Biochemist: The site on this PadR family transcriptional regulator from Flavobacteriia mixes lysines and arginines with acidic and nonpolar side chains, many on loops. How does a nanobody match such varied chemistry?

The target is: MDLKENEKKELDKLKIGQLVRSMMTIILERDLISEIEIQNLLKKDYSKFNFNVIFPILKKVDKKIPLKDNLLINGNPRYYAKPIENRKTEYLLTNEWKEYNREDFMNWLKRKVSDL

The starting nanobody is: EVQLVESGGGLVQPGGSLRLSCAASGFSLDDDISIHWVRRAPGKGEELVARILGDDSNTYYADSVKGRFTISADISKNTAYLQMNSLRVEDTAVYYCARPEYPDGDSSDDELKYHWGQGTLVTVSS

The two are predicted to dock like this:
């Protein structure tokens, strides 16, 4: 995706957590990335390489356990609580965002996301 | 109580080496909690230098330090290390050991925050 200059300036004003949550909500709810890309975002190695995070960008909600327990990795909340729906599947988004991730996230947007 | 205590900083000439230590208490390095080395130079913001999860190969290095710095951890001592080789004047900074504090489940806007150690000064000067 090739963002216009004024759109880039407006995105640069958002804090990284606001940026990622807002954009990922739009991307998933409007089905703007492929199923293959969603499967990649479930993978630890892909997430590390593309976003510099430790755990997968996305996690499928397991409806057999309470939502609050879905957020945890080894007792620590690693995902934001509000699920995002794509094609009848609910996903959780990683909460592992710092400003040093911003460039990686923006680069991924440009490469993988069409027609925002 | 979570505590992180850095040590090993000091004055060194360019090309020299230092080994920083980060002794952790109040949590365990084998609980899928990462340790980050972050530095702040005068007039500059935070730079993530290196990160490690446990004693595993899940590591990260900033491009500015790749090949020169090595992060490691000893789970039995609950301590992370940063071996800094081929030091340059540009590496002069206060180096912090940090542990992420993740937003809780009902907060939708929080960025990742750190629990910081006190910092250790590294000065690279001839």
């Amino acid at each position: 995706m090739d963002l216009k200059e004024n759109e880039k300036k407006e995105l640069d004003k958002l804090k990284i957590g606001q940026l990622v949550r807002s954009m990922m909500t739009i991307i998933l709810e409007r089905d703007l990335i492929s199923e293959i890309e969603i499967q990649n975002l479930l993978k630890k190695d892909y997430s590390k390489f593309n976003f510099n995070v430790i755990f997968p960008i996305l996690k499928k909600v397991d409806k057999k356990i309470p939502l609050k327990d879905n957020l945890l990795i080894n007792g620590n909340p690693r995902y934001y609580a509000k699920p995002i729906e794509n094609r009848k599947t609910e996903y959780l988004l990683t909460n592992e965002w710092k400003e040093y991730n911003r460039e990686d996230f923006m680069n991924w947007l440009k490469r993988k996301v069409s027609d925002l | 109580e979570v505590q992180l205590v850095e040590s090993g900083g000091g004055l060194v000439q360019p090309g020299g080496s230092l080994r920083l230590s980060c002794a952790a208490s109040g949590f365990s390095l084998d609980d899928d909690i990462s340790i980050h080395w972050v530095r702040r130079a005068p007039g500059k913001g935070e730079e993530l230098v290196a990160r490690i999860l446990g004693d595993d190969s899940n590591t990260y290095y900033a491009d500015s330090v790749k090949g020169r710095f090595t992060i490691s951890a000893d789970i039995s001592k609950n301590t992370a290390y940063l071996q800094m080789n081929s030091l340059r004047v540009e590496d002069t900074a206060v180096y912090y050991c940090a542990r992420p504090e993740y937003p809780d489940g009902d907060s939708s806007d929080d960025e990742l925050k750190y629990h910081w150690g006190q910092g250790t000064l590294v000065t690279v000067s001839s």

Structural biologist: We can compare variants, each against its parent, the best design up to that point. All structures and binding effects here are computed, not measured. Numbering runs sequentially along each chain, without an antibody scheme.

Biochemist: What does glycine 105 to proline do in CDR3?

Structural biologist: It is predicted to boost binding greatly, and the variant becomes the parent. Glycine only grazes the target's Ala81. Proline rests against Leu71, Pro77 and Ala81, and forms a main-chain hydrogen bond with that alanine. Its ring probably supplies nonpolar surface while restraining the loop.

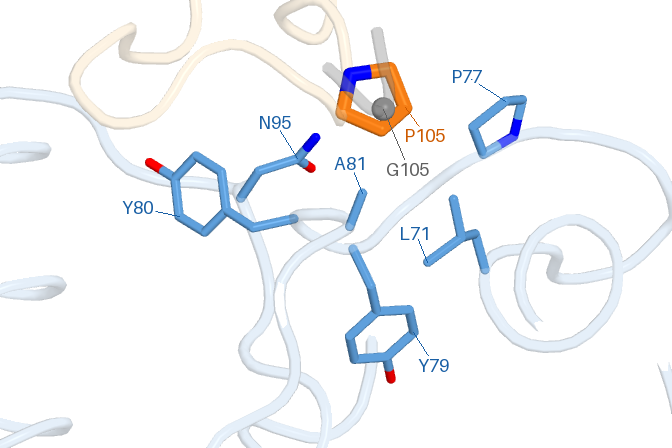
Glycine 105 to proline near target Leu71, Pro77 and Ala81, with the old residue gray, the new one orange and the target blue. Each close-up shows one of several predicted models, with close polar atoms joined by dashes; a bond that most other predictions lack is treated as absent in the text.

Biochemist: And serine 34 to isoleucine in CDR1, with leucine 112 to histidine in CDR3?

Structural biologist: Together they are expected to reduce affinity sharply. In the parent, Ser34 brushes target Ile54, while Leu112 lies against target Glu96 and Lys98 and pairs backbones with Trp97. The variant has no reliably modelled complex, and neither mutation can be blamed alone.

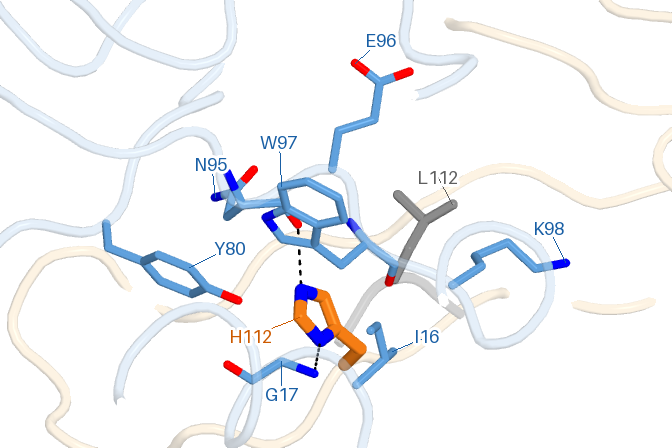
Leucine 112 to histidine, with target Glu96, Trp97 and Lys98.

Biochemist: What about leucine 53 to tyrosine in CDR2, plus serine 108 to aspartate in CDR3?

Structural biologist: The pair is expected to enhance affinity, and both carry forward. Leucine hardly reaches target Ile54 and Phe55, whereas tyrosine covers both and hydrogen-bonds to Asn74. Position 108 gives up a backbone hydrogen bond to target Arg21, keeping marginal contact. Elsewhere, binder Asp32 gains a hydrogen bond to target Asn76 and a salt bridge to Arg78. The larger ring plausibly helps, but the mutations' effects cannot be separated.

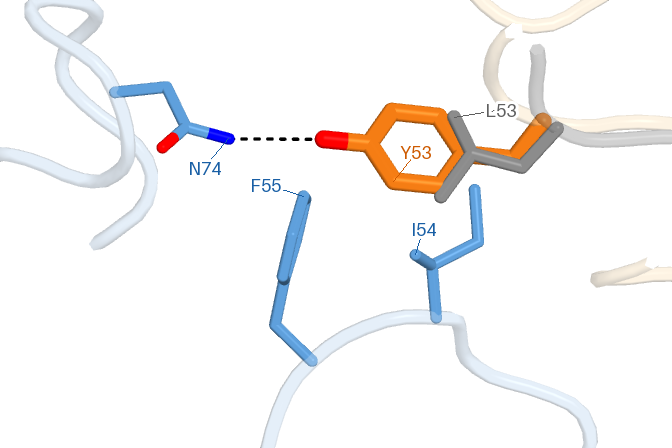
Leucine 53 to tyrosine, with target Ile54, Phe55 and Asn74.

Biochemist: How does tyrosine 102 to proline fare in CDR3?

Structural biologist: Predicted binding is greatly diminished. Tyrosine lies against target Arg78, Asn95 and Glu96, while proline reaches only Pro77. New bonds farther along the loop, including a salt bridge from binder Asp108 to target Arg21, apparently cannot replace the broad aromatic surface.

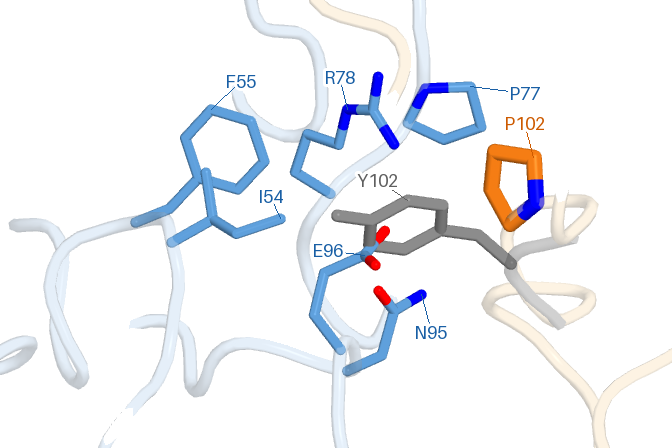
Tyrosine 102 to proline, with target Pro77, Arg78, Asn95 and Glu96.

Biochemist: And serine 107 to glycine, in the same loop?

Structural biologist: This is predicted to boost binding and joins the parent. Both residues merely skim target Arg21, and binder Tyr53 loses its hydrogen bond to target Asn74, so the contacts do not explain the gain.

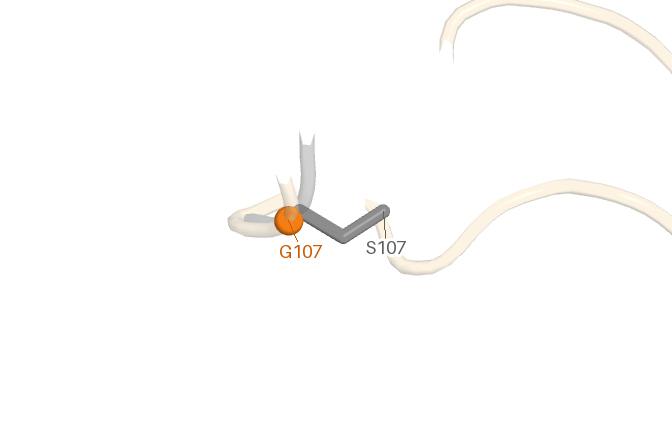
Serine 107 to glycine, with no target residue close enough to draw.

Biochemist: What follows from aspartate 110 to isoleucine, also in CDR3?

Structural biologist: It is expected to reduce affinity. Isoleucine keeps the contacts with target Gly17 and Gln18 and the backbone hydrogen bond to Tyr80. However, it can only lean on target Arg21, where aspartate forms a salt bridge. Losing that charge pairing may be the cost, along with binder Pro105's contact with target Tyr80.

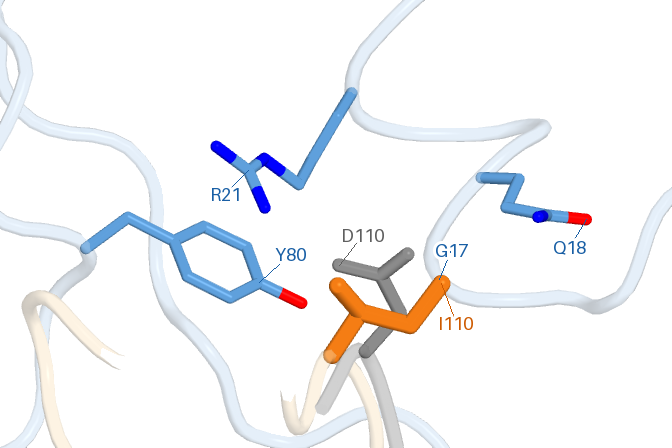
Aspartate 110 to isoleucine, with target Gly17, Gln18, Arg21 and Tyr80.

Biochemist: Consider threonine 59 to glutamate in CDR2, with glutamate 111 to methionine in CDR3.

Structural biologist: That combination is predicted to diminish binding substantially. Position 59 keeps its backbone hydrogen bond to target Lys48. Methionine removes a like-charge approach to target Glu99 and settles against Lys15 and Ile16, which looks favorable. Hydrogen bonds appear elsewhere too, but binder Pro103 loses its bond to target Asn95, and Pro105 leaves target Tyr80. CDR3 may sit less well, though the responsible mutation is unclear.

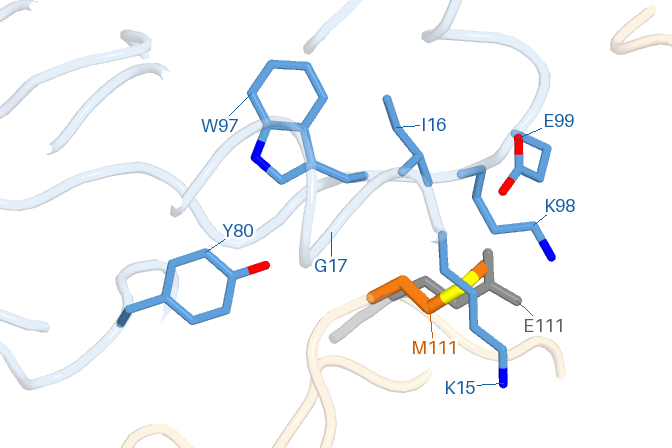
Glutamate 111 to methionine, with target Lys15, Ile16 and Glu99.

Biochemist: What does tyrosine 102 to leucine give?

Structural biologist: A large reduction in expected affinity. Leucine meets target Asn76 and Pro77 instead of Arg78 and Glu96, and neighboring binder Pro103 loses its backbone hydrogen bond to target Asn95. Hydrophobic bulk alone seems a poor substitute for tyrosine's flat ring and polar tip.

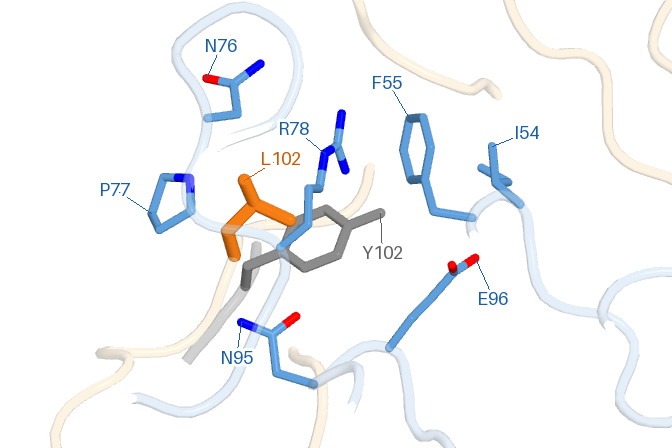
Tyrosine 102 to leucine, with target Asn76, Pro77, Arg78 and Glu96.

Biochemist: And tyrosine 102 to glycine?

Structural biologist: It is predicted to diminish binding severely. Glycine removes the side chain that spans target Arg78 and Glu96, and may loosen the loop. No dependable binding arrangement emerges, so its contacts are unknown.

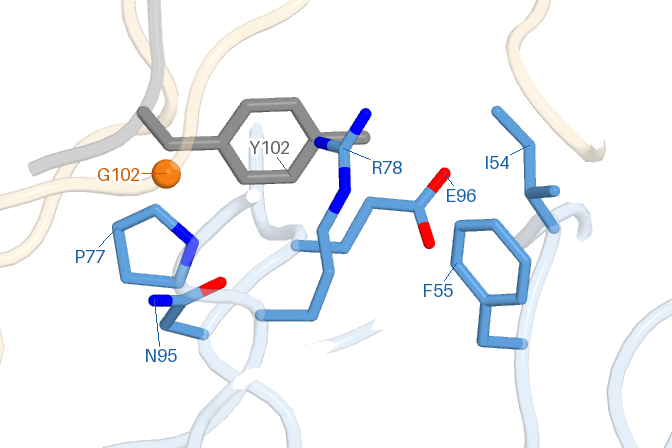
Tyrosine 102 to glycine, with target Arg78, Asn95 and Glu96.

Biochemist: How about glycine 107 to aspartate?

Structural biologist: This is expected to enhance affinity, so aspartate replaces glycine in the parent. It exchanges a glancing contact with target Arg21 for one with Tyr80. Meanwhile binder Asp109 gains packing and a main-chain hydrogen bond with target Gln18, and binder His36 meets target Tyr100. Losses include the salt bridge between binder Asp110 and target Arg21. The benefit may be indirect, through a resettled loop.

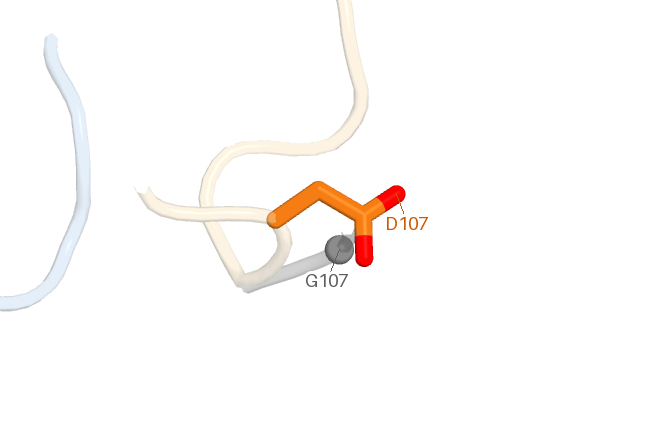
Glycine 107 to aspartate, with no target residue near enough to show.

Biochemist: What happens with proline 105 to aspartate?

Structural biologist: Expected affinity falls steeply. Aspartate forms a salt bridge with target Arg21 and hydrogen-bonds to the backbone of Ala81 and Lys82. But proline's contact with target Leu71 and its main-chain pairing with Ala81 disappear, as does binder Asp109's backbone bond to target Gln18. Shape and rigidity seem to matter more here than added polar bonds.

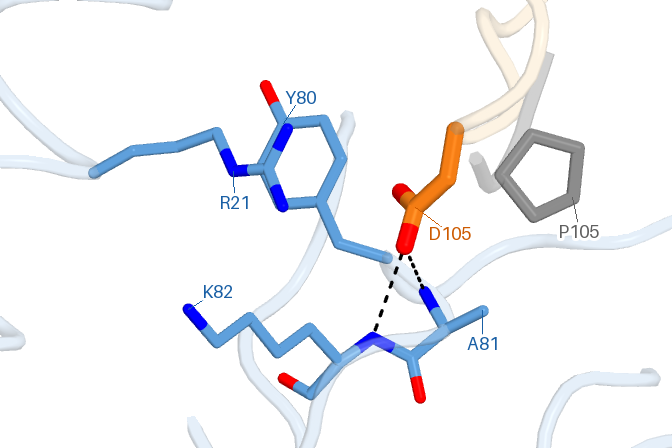
Proline 105 to aspartate, with the old binder laid onto the new pose beside target Arg21, Ala81 and Lys82.

Biochemist: And aspartate 32 to glutamine in CDR1?

Structural biologist: That is predicted to diminish binding markedly. Glutamine still touches target Asn74, but loses the hydrogen bond to Asn76 and both the salt bridge and backbone hydrogen bond to Arg78. This target loop appears to suit a short, negatively charged side chain over a longer neutral one.

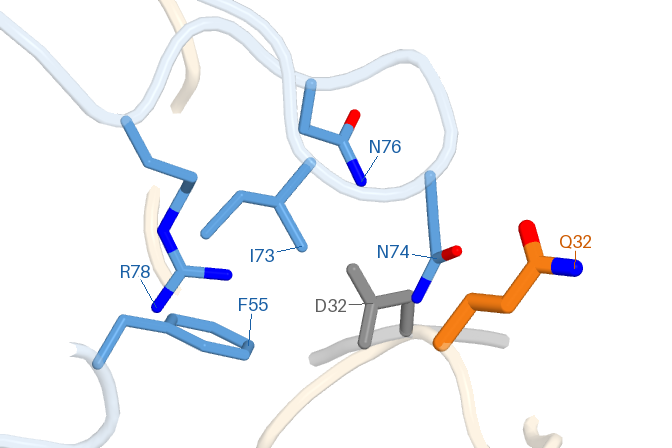
Aspartate 32 to glutamine, with target Asn74, Asn76 and Arg78.

Biochemist: What about leucine 112 to arginine?

Structural biologist: It is expected to reduce affinity greatly. Leucine nestles against target Glu96 and Trp97 and pairs with the tryptophan's backbone, while the arginine variant cannot be placed with confidence. A long cation may fit poorly near target Lys98, but that is inference.

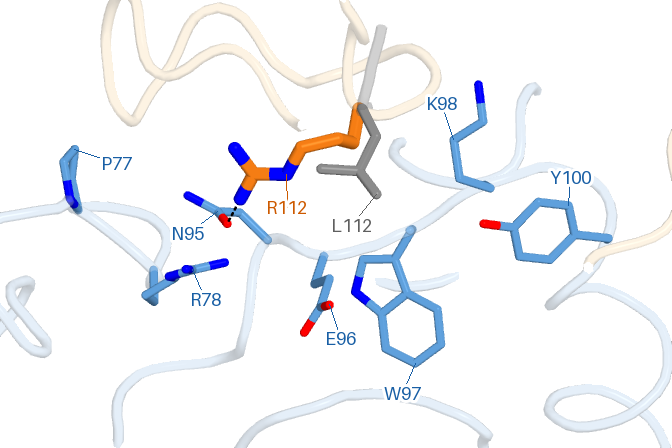
Leucine 112 to arginine, with target Glu96, Trp97 and Lys98.

Biochemist: And tyrosine 114 to leucine, toward the end of CDR3?

Structural biologist: Predicted binding drops sharply. Tyrosine rests on target Lys98, whereas leucine holds no consistent contact. The salt bridge from binder Asp32 to target Arg78 also goes, amid other rearrangements. An aromatic face along the lysine may help position the whole nanobody.

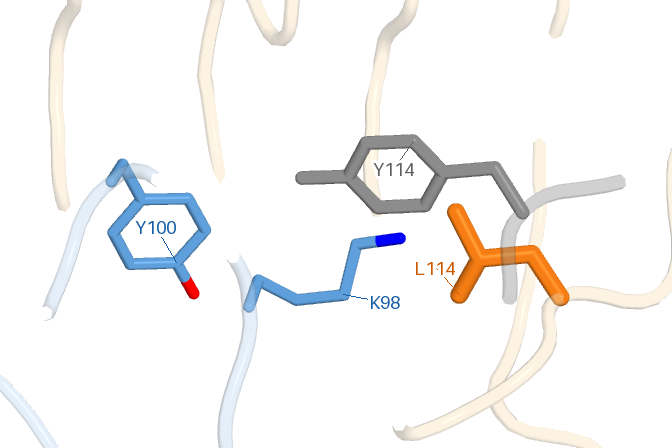
Tyrosine 114 to leucine, with target Lys98 and Tyr100.

Biochemist: How does asparagine 58 to phenylalanine in CDR2 fare alongside tyrosine 102 to aspartate?

Structural biologist: The pair is predicted to diminish binding heavily. In the parent, Asn58 touches and hydrogen-bonds to target Lys48, and Tyr102 lies across target Arg78 and Glu96. No trustworthy complex emerges for the variant. Losing tyrosine could suffice, given the other replacements there, but phenylalanine's share is unknown.

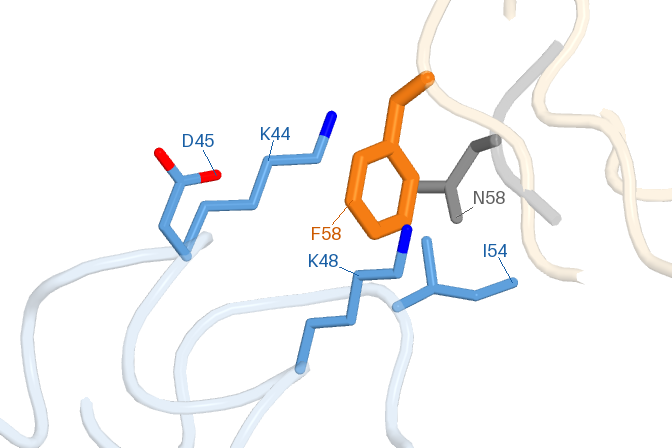
Asparagine 58 to phenylalanine, with target Lys44, Asp45, Lys48 and Ile54.

Biochemist: Which design ranks highest overall?

Structural biologist: The one carrying Tyr53, Pro105, Asp107 and Asp108. It is predicted to bind far better than the start, with a confidently modelled interface.

Its sequence is: EVQLVESGGGLVQPGGSLRLSCAASGFSLDDDISIHWVRRAPGKGEELVARIYGDDSNTYYADSVKGRFTISADISKNTAYLQMNSLRVEDTAVYYCARPEYPDPDDDDDELKYHWGQGTLVTVSS

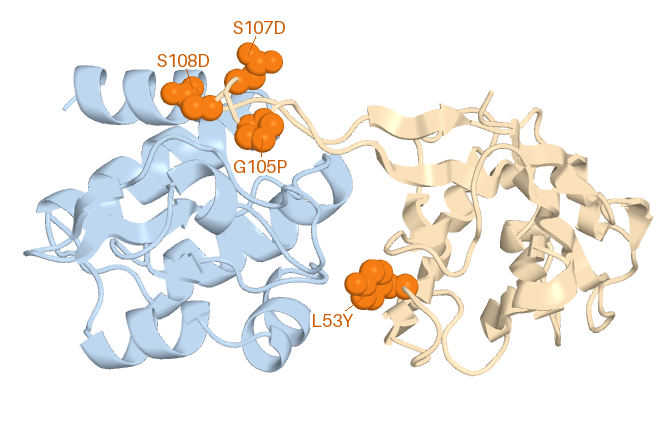
The whole final complex, with the target pale blue, the binder pale orange and side chains that differ from the start as orange spheres.

Biochemist: So what does this target want from a binder?

Structural biologist: The predictions favor a CDR3 that combines close packing with backbone hydrogen bonds. That means tyrosine at 102 against target Arg78 and Glu96, proline at 105 against target Leu71 and Ala81, leucine at 112 beside target Trp97, and tyrosine at 114 on target Lys98. Aspartate is preferred to serine or glycine at 107, and to isoleucine at 110. Outside CDR3, they favor aspartate at 32 for target Asn76 and Arg78, and probably tyrosine at 53 over target Ile54 and Phe55, though its support comes only jointly with binder Asp108.

They argue against smaller, nonaromatic replacements for the CDR3 tyrosines, glutamine at 32, aspartate at 105 and arginine at 112. Even on this charged surface, a new salt bridge is not expected to make up for displacing a side chain that fits.